# Substitutions in a minibinder against a THAP4-like beta-barrel

The target is a THAP4-like heme-binding beta-barrel domain-containing protein from Chrysomelidae.

Target sequence: MASKTTKIADVVKPLSWLLGTWKSINACSVFPTMKEPVKYHELLTFSSIGDPFLIYNSLTWDEKNTKYMHVEGGHLRIMEDGCSVTLLTSQNFGICSVEDGKLENNSIQVDATIISHSKFCPKKVCGIRRCFCLNKEGKLEYKMCLQTEEVPLTEHLVVCYEKLNAKNKKKKC

Starting binder sequence: MAPLTREERRFALNYYREQGNVHMEVIVIRAESDAPYDDEEIADARAFYAENGLEWTPELEAQLRS

The predicted pose of the binder on its target:
């Protein structure tokens, strides 16, 4: 059964509640510099190929399914203490980040400790905080706070997700 | 309740295909959606699997078509 075992590494087992593909049921972008809130769609995935980390992917797009928006990829790592976490990201707006924080129960908060910008990045990002929390209904709640040169660390993305099931292998036509 | 619609599935698949992200394309193909794959979608997914050395099975195709 080794070839059929999709076990995650033991060190990442405290993060098992994040594993899977999550579809936004509401997703809202807000910020003091925006004229009005913008609703969008997101597919968020935490996956594993057996290494001591989770692979992180976020794809967002507009409500009408016509334009990709913010896209991120990276890795979520947890220390052997079972609670110290690091999220490493790369995103299409030209930013890479190292974000450090803690896991408590089914909740993660990370704050960026390193943010690097490419030459084409249009705006300086000074701070990032992310909170992921599995609620009692089994939905994932996410809040991302953003700091710029003009705005202190302030709520920017607010999302609730439901987990997508894998297609049922037992279903017959 | 939130399975992927056919339109959302196509949009996500297109992004990861253009990115060359085989891992994520497989994940999206296997994710629950509210619309069965039609013949064109099956042909495209099969070609993707073959091109990347992934195993296409009758069981997978049956699941996608249901």
């Amino acid at each position: 059964m080794a070839s059929k075992t999709t076990k995650i590494a033991d060190v990442v087992k405290p993060l098992s509640w994040l594993l899977g593909t999550w579809k936004s049921i509401n997703a809202c972008s807000v910020f003091p510099t925006m004229k009005e809130p913008v609703k969008y769609h997101e597919l968020l995935t935490f996956s594993s190929i057996g290494d001591p980390f989770l692979i992180y992917n976020s794809l967002t797009w507009d409500e009408k399914n016509t334009k990709y928006m913010h896209v991120e990829g990276g890795h979520l790592r947890i220390m052997e203490d079972g609670c110290s976490v690091t999220l490493l990201t790369s995103q299409n707006f030209g930013i890479c980040s190292v974000e450090d924080g803690k896991l408590e129960n089914n909740s993660i908060q990370v704050d960026a400790t390193i943010i690097s910008h490419s030459k084409f990045c249009p705006k300086k990002v000074c701070g990032i905080r992310r909170c992921f929390c599995l609620n009692k209904e089994g939905k994932l709640e996410y809040k991302m706070c953003l700091q710029t040169e003009e705005v202190p660390l302030t709520e920017h993305l607010v999302v609730c997700y439901e987990k997508l099931n894998a297609k049922n292998k037992k279903k017959k036509c | 309740m939130a399975p992927l619609t056919r339109e959302e599935r196509r949009f996500a698949l297109n992004y990861y295909r253009e990115q060359g992200n085989v891992h994520m394309e497989v994940i999206v193909i296997r994710a629950e959606s509210d619309a069965p794959y039609d013949d064109e979608e099956i042909a495209d997914a099969r070609a993707f699997y073959a091109e990347n050395g992934l195993e296409w099975t009758p069981e997978l195709e049956a699941q996608l078509r249901s």

Nothing here was measured experimentally: the structures and binding effects are all computational predictions.

## Step 1: L4Y

Problem: The starting design is the first baseline. What does L4Y, in the binder's opening loop, do to it?

Solution: The substitution is predicted to destabilize the complex strongly. L4 rests against target K23 and L164, whereas the tyrosine variant cannot be placed reliably on the target. A rigid aromatic ring may be too large for a space that suits leucine. L4 stays.

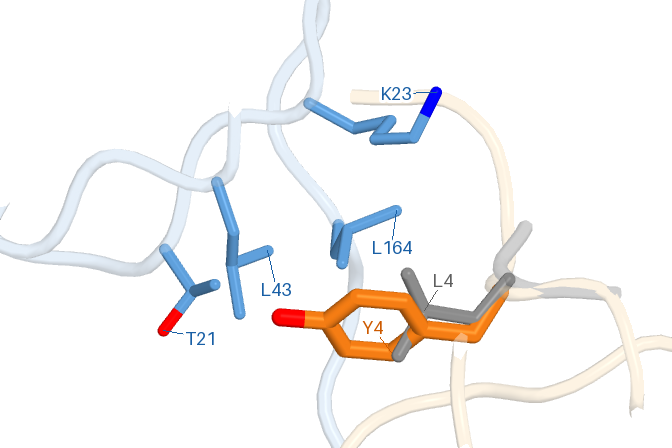
L4Y laid onto the earlier design's pose, with the old side chain in gray, the new one in orange, and target T21, K23, L43 and L164 in blue. Dashes in these pictures mark polar contacts in a single prediction; the discussion ignores those that don't recur across predictions.

## Step 2: F11I and Y15V

Problem: What happens when F11I and Y15V replace two aromatic residues in the binder's first helix?

Solution: Together they are predicted to stabilize the complex. F11 lay against target W61, N65, T66, K67 and Y68, and I11 retains W61, T66 and Y68. V15 keeps the contacts of Y15 with target L59 and Y68 but no longer reaches V71. Both positions give up backbone hydrogen bonds to Y68, and binder E7 eases away from target N65.

Compact, branched side chains may fit this partly aromatic surface more comfortably, even with fewer contacts. Neither substitution can be credited alone, and both enter the baseline.

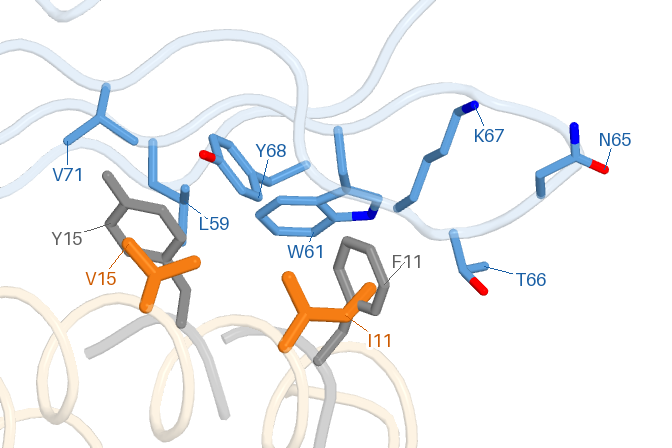
F11I and Y15V beside target L59, W61, T66, Y68 and V71.

## Step 3: E32A

Problem: E32A removes a charge from the loop after the binder's second helix. Does it matter?

Solution: Predicted stability is essentially unchanged. Either residue hydrogen-bonds through its backbone to the backbone of target N165, which suggests that the glutamate side chain is dispensable here. The baseline keeps E32.

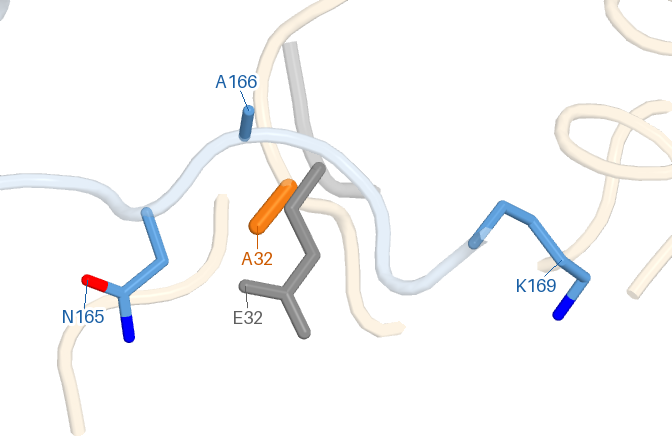
E32A near target N165, A166 and K169.

## Step 4: M24Y

Problem: How does the complex respond to M24Y in the binder's second helix?

Solution: A large destabilization is predicted. M24 lies across target strand residues T45 and N57, but with tyrosine no dependable binding arrangement emerges. Flexible methionine can plausibly follow this surface in a way that a flat ring cannot, and it is retained.

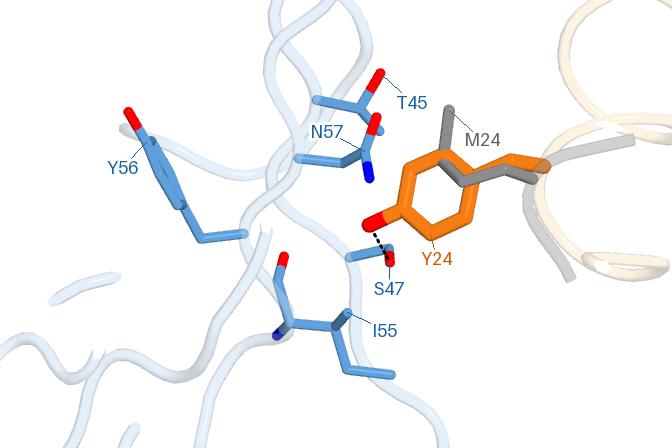
M24Y with target T45, S47, I55 and N57.

## Step 5: E8Y

Problem: E8Y trades an acid for an aromatic residue in the binder's first helix. What follows?

Solution: This is predicted to destabilize the complex severely. E8 forms a salt bridge with target K23 and leans on W61, while the variant's position on the target is uncertain. Losing the negative charge opposite the lysine is a likely cause, and added bulk may contribute. E8 remains.

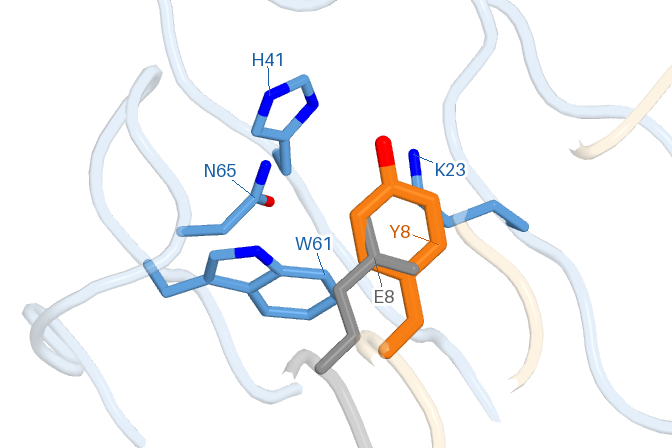
E8Y among target K23, H41, W61 and N65.

## Step 6: A2V

Problem: What is the effect of A2V, near the start of the binder's opening loop?

Solution: Valine is predicted to stabilize the complex. Alanine only grazed target K23, E162 and L164, whereas valine settles against K23 and I25. Its extra methyl groups probably cover nonpolar surface on the isoleucine and on the hydrocarbon stem of the lysine. A2V joins the baseline.

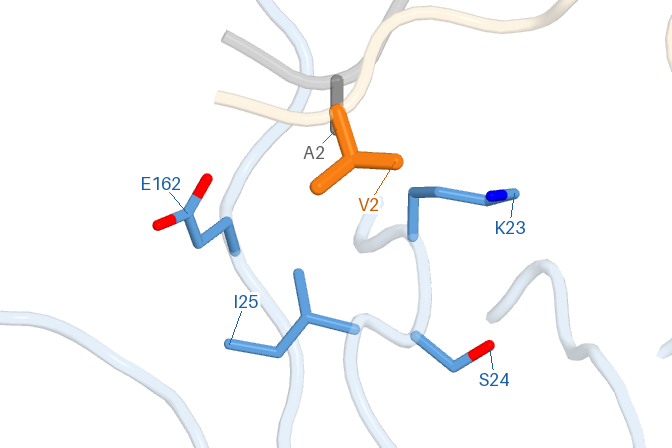
A2V next to target K23, S24, I25 and E162.

## Step 7: E7Q

Problem: E7Q turns an acid into an amide in the binder's first helix. How does the design fare?

Solution: The complex is predicted to be about as stable as before. E7 makes only marginal contact with target N65; glutamine sits against that residue and hydrogen-bonds to its backbone. The new bond may do little more than replace bonds to water. E7Q is not carried forward.

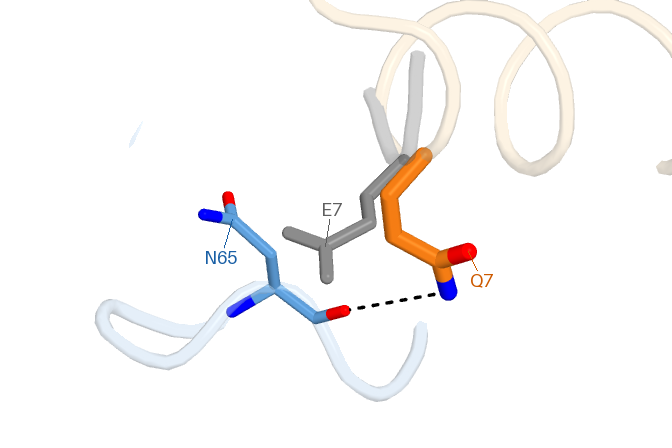
E7Q beside target N65.

## Step 8: P3E

Problem: What comes of P3E, which replaces the proline in the binder's opening loop?

Solution: The substitution is predicted to stabilize the complex. Both residues merely brush target L164, but contacts shift elsewhere. Binder V2 gains target L164 and loses I25, binder E32 gains target K167, and binder M1 loses a backbone hydrogen bond to target E162.

These exchanges do not clearly explain the gain, although removing proline's ring may let the loop settle differently. The baseline now includes E3.

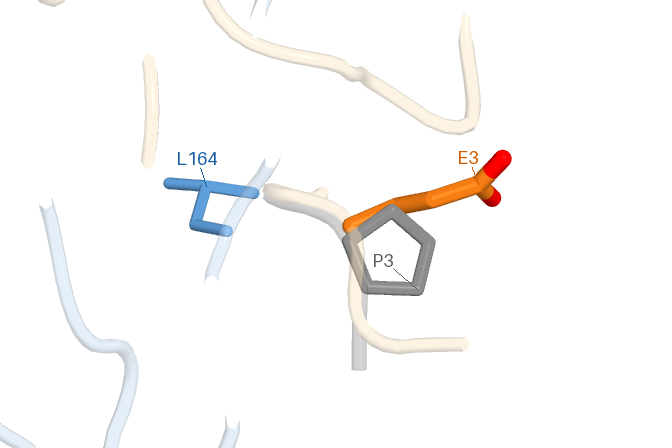
P3E near target L164.

## Step 9: N21T

Problem: N21T swaps one small polar residue for another in the loop between the binder's first two helices. What is the result?

Solution: The swap is predicted to destabilize the complex greatly. N21 hydrogen-bonds to target N57, and the threonine variant has no trustworthy bound model. Threonine branches close to the backbone, so its hydroxyl may not reach as far as the asparagine amide. N21 is kept.

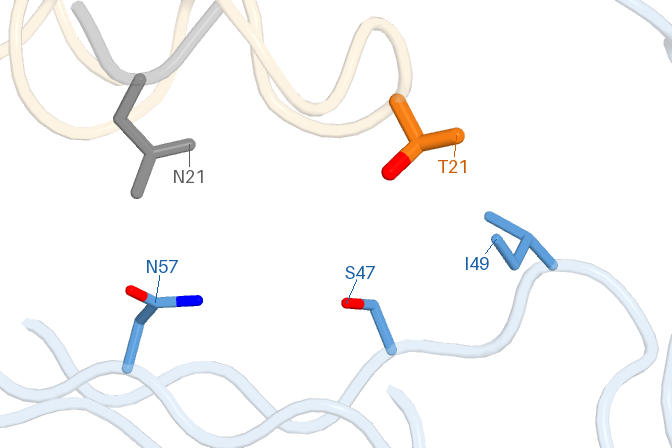
N21T laid onto the earlier pose, with target S47, I49 and N57.

## Step 10: T5H and E32D

Problem: How do two binder loop substitutions, T5H and E32D, act together?

Solution: Strong destabilization is predicted for the pair. In the baseline, T5 skims target N65, while E32 bonds to the backbone of target N165 and lies along N165, A166 and K167. The variant cannot be positioned with confidence. Histidine might disturb the start of the first helix, or the shorter aspartate might reshape its loop, but the effects cannot be separated. Neither is adopted.

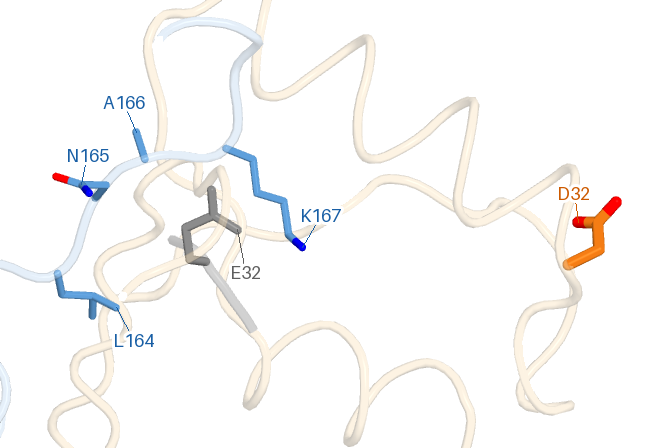
E32D laid onto the earlier pose, with target L164, N165, A166 and K167.

## Step 11: I11F and R30M

Problem: I11F restores phenylalanine to the binder's first helix, and R30M removes a charge from its second. What is their joint effect?

Solution: They are predicted to destabilize the complex by a wide margin. F11 adds target K167's distant neighbour in sequence, K67, to the W61, N65, T66 and Y68 contacts of I11. M30 preserves the backbone hydrogen bond of R30 with target K167. Binder V2 gains contact with target I25 and a backbone bond to E162, and binder E8 gains a hydrogen bond to target H41.

However, binder V15 leaves target Y68, and binder N21 and H23 lose their hydrogen bonds to target N57 and S47, respectively. The ring may tilt the binder away from those residues, though R30M could share responsibility. The baseline stands.

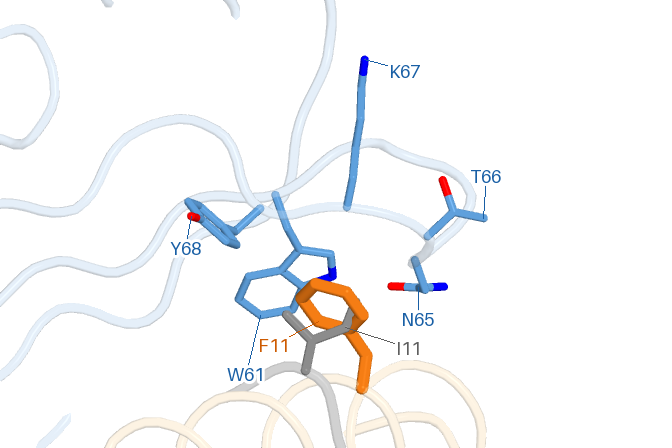
I11F against target W61, N65, T66, K67 and Y68.

## Step 12: E8L

Problem: What does E8L, an aliphatic substitution in the binder's first helix, do?

Solution: Leucine is predicted to destabilize the complex sharply. It still touches target K23 and W61, but the salt bridge to K23 and the contact with N65 disappear. Binder L4 also loses target K23, and binder A31 loses target L164. Nonpolar contact apparently cannot replace the charge pair, so E8 stays.

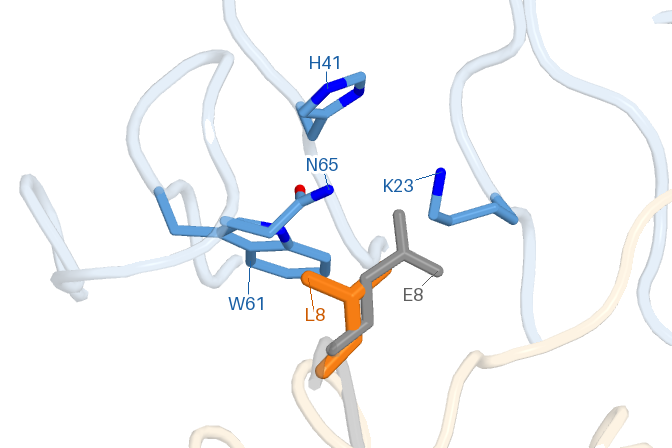
E8L with target K23, H41, W61 and N65.

## Step 13: I11L

Problem: I11L moves a side-chain branch in the binder's first helix. Does stability change?

Solution: No appreciable change is predicted. Leucine keeps target W61 and picks up K67 in place of N65, T66 and Y68. A medium-sized hydrophobic group against the tryptophan may matter more than which loop residues it meets. The baseline retains I11.

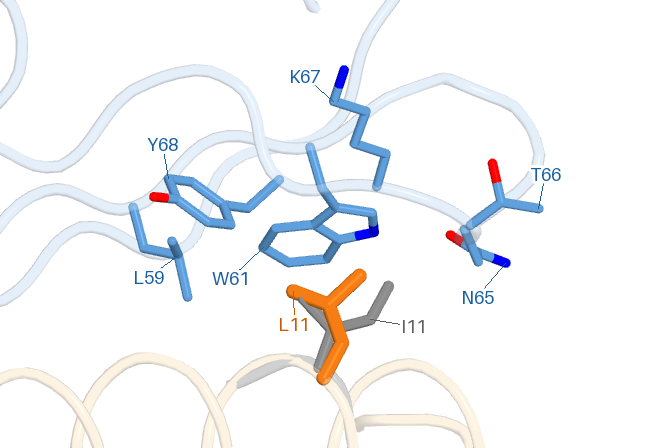
I11L beside target W61, N65, T66, K67 and Y68.

## Step 14: V15W and V28I

Problem: V15W and V28I enlarge side chains in the binder's first and second helices. How does the complex respond?

Solution: The pair is predicted to destabilize it. W15 keeps valine's contacts with target L59 and Y68, adding V71 and a backbone hydrogen bond to Y68. Binder position 28 hardly reaches target L43 with either residue.

Elsewhere, binder E3 and E7 gain hydrogen bonds to target K23 and N65, and binder L4 shifts from target K23 to L43. Binder I11 loses target T66, and binder N21 loses its bond to target N57. Making room for the indole may displace the binder, although V15W is not tested alone. Both valines remain.

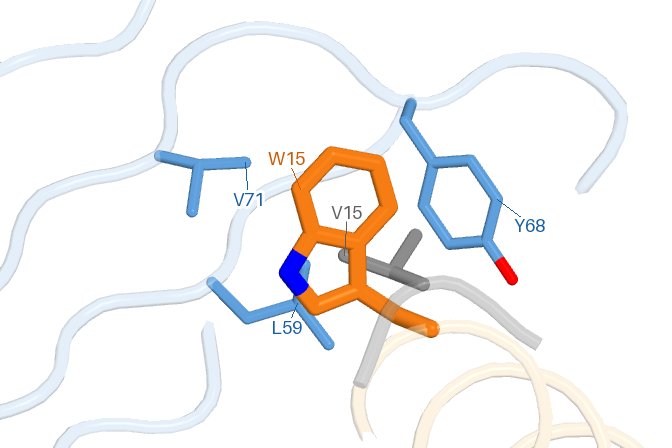
V15W near target L59, Y68 and V71.

## Step 15: E32L

Problem: What happens when E32L puts a hydrophobic residue in the loop after the binder's second helix?

Solution: Predicted stability holds roughly level. Like glutamate, leucine lies along target N165, A166 and K167 and makes the backbone hydrogen bond with N165. Together with E32A, this suggests that charge matters little here. The baseline is unchanged.

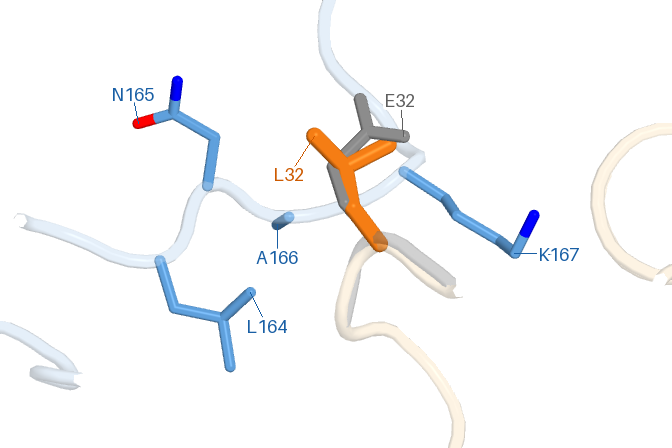
E32L alongside target L164, N165, A166 and K167.

## Step 16: M1Y

Problem: M1Y changes the binder's very first residue. What is the outcome?

Solution: Tyrosine is predicted to destabilize the complex strongly. M1 has only glancing contact with target E162 and N165, yet the variant yields no reliable placement. Such light contacts do not explain so large an effect. M1 is retained.

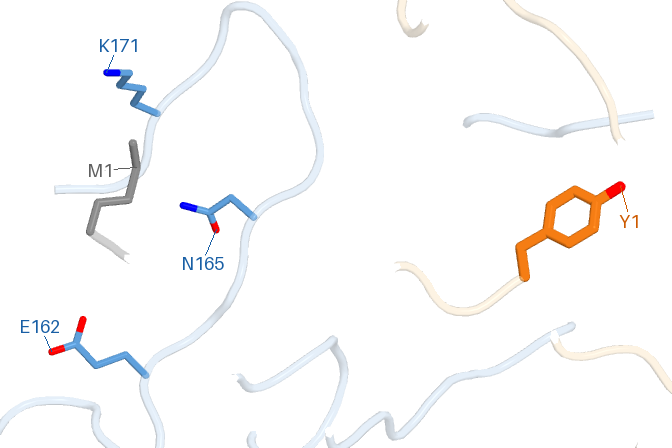
M1Y laid onto the earlier pose, with target E162, N165 and K171.

## Step 17: E8M

Problem: How does E8M, which puts a flexible, neutral side chain in the binder's first helix, compare with the baseline?

Solution: The prediction is a large destabilization. Methionine touches target K23, W61 and N65, as glutamate does, and adds H41, but it cannot form the salt bridge. Since tyrosine and leucine also lack the charge and fare similarly, pairing with K23 is probably what this position needs. E8 is kept.

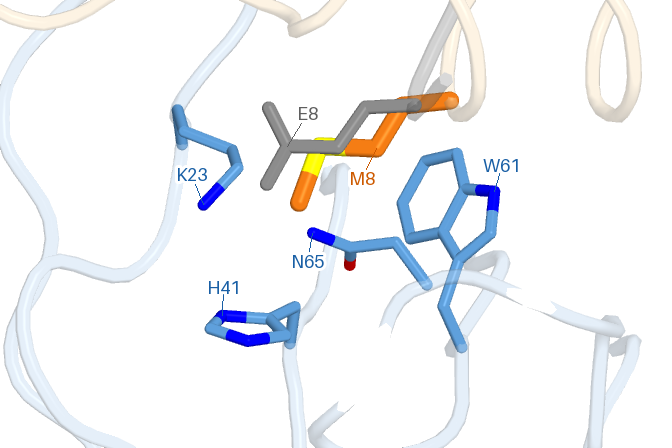
E8M among target K23, H41, W61 and N65.

## Step 18: R30E

Problem: R30E reverses a charge in the binder's second helix. What does that do?

Solution: The reversal is predicted to be about neutral for the complex. Arginine and glutamate make the same backbone-to-backbone hydrogen bond with target K167, so the side chain seems to contribute little. R30 stays in the baseline.

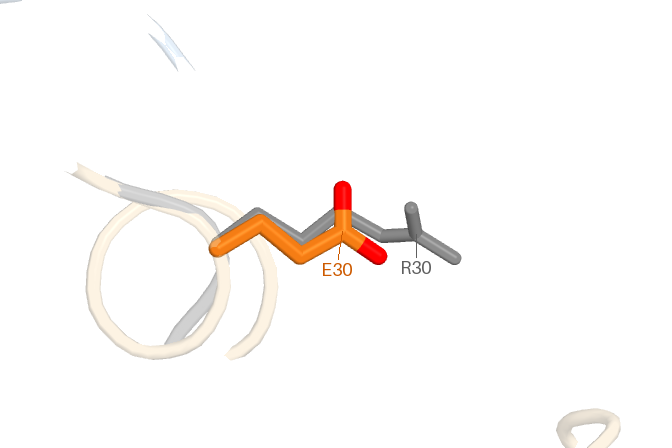
R30E, with no target residue close enough to be drawn.

## What this target wants from a binder

The best design is the baseline reached in step 8, carrying A2V, P3E, F11I and Y15V. Together these substitutions are predicted to stabilize the complex greatly relative to the start.

Final binder sequence: MVELTREERRIALNVYREQGNVHMEVIVIRAESDAPYDDEEIADARAFYAENGLEWTPELEAQLRS

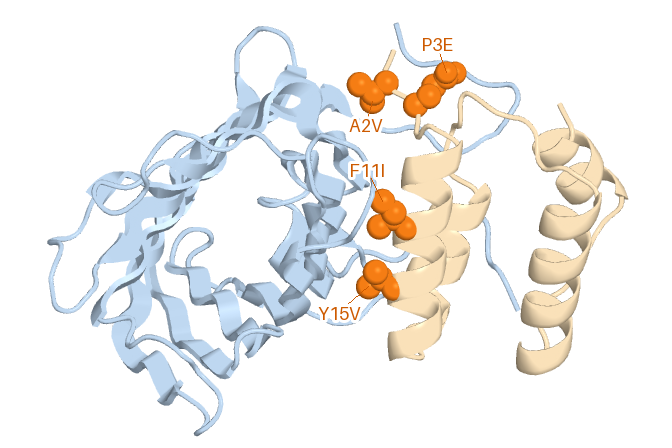
The final complex, with the target in pale blue, the binder in pale orange and the side chains that differ from the start as orange spheres.

The predictions favor glutamate at binder position 8, paired with target K23, and modest aliphatic side chains at binder positions 2 and 4 against target K23 and L164. Between those two, glutamate is preferred to proline. Along the first helix they favor compact hydrophobic residues: isoleucine or leucine at 11 against target W61, and valine at 15 against target L59 and Y68.

On the target's strands, the favored design places flexible binder M24 over T45 and N57, with binder N21 and H23 hydrogen-bonding to target N57 and S47. Binder positions 30 and 32 hold target K167 and N165 through the backbone and tolerate each substitution tried there alone.

The predictions argue against removing the charge at binder position 8, putting threonine at 21, or introducing tyrosine at 1, 4 or 24. Aromatic residues at 11 and 15 also look unfavorable, though that evidence comes only from paired substitutions. Overall, they favor side chains that fit while preserving the existing polar pairings over those that simply touch more of the target.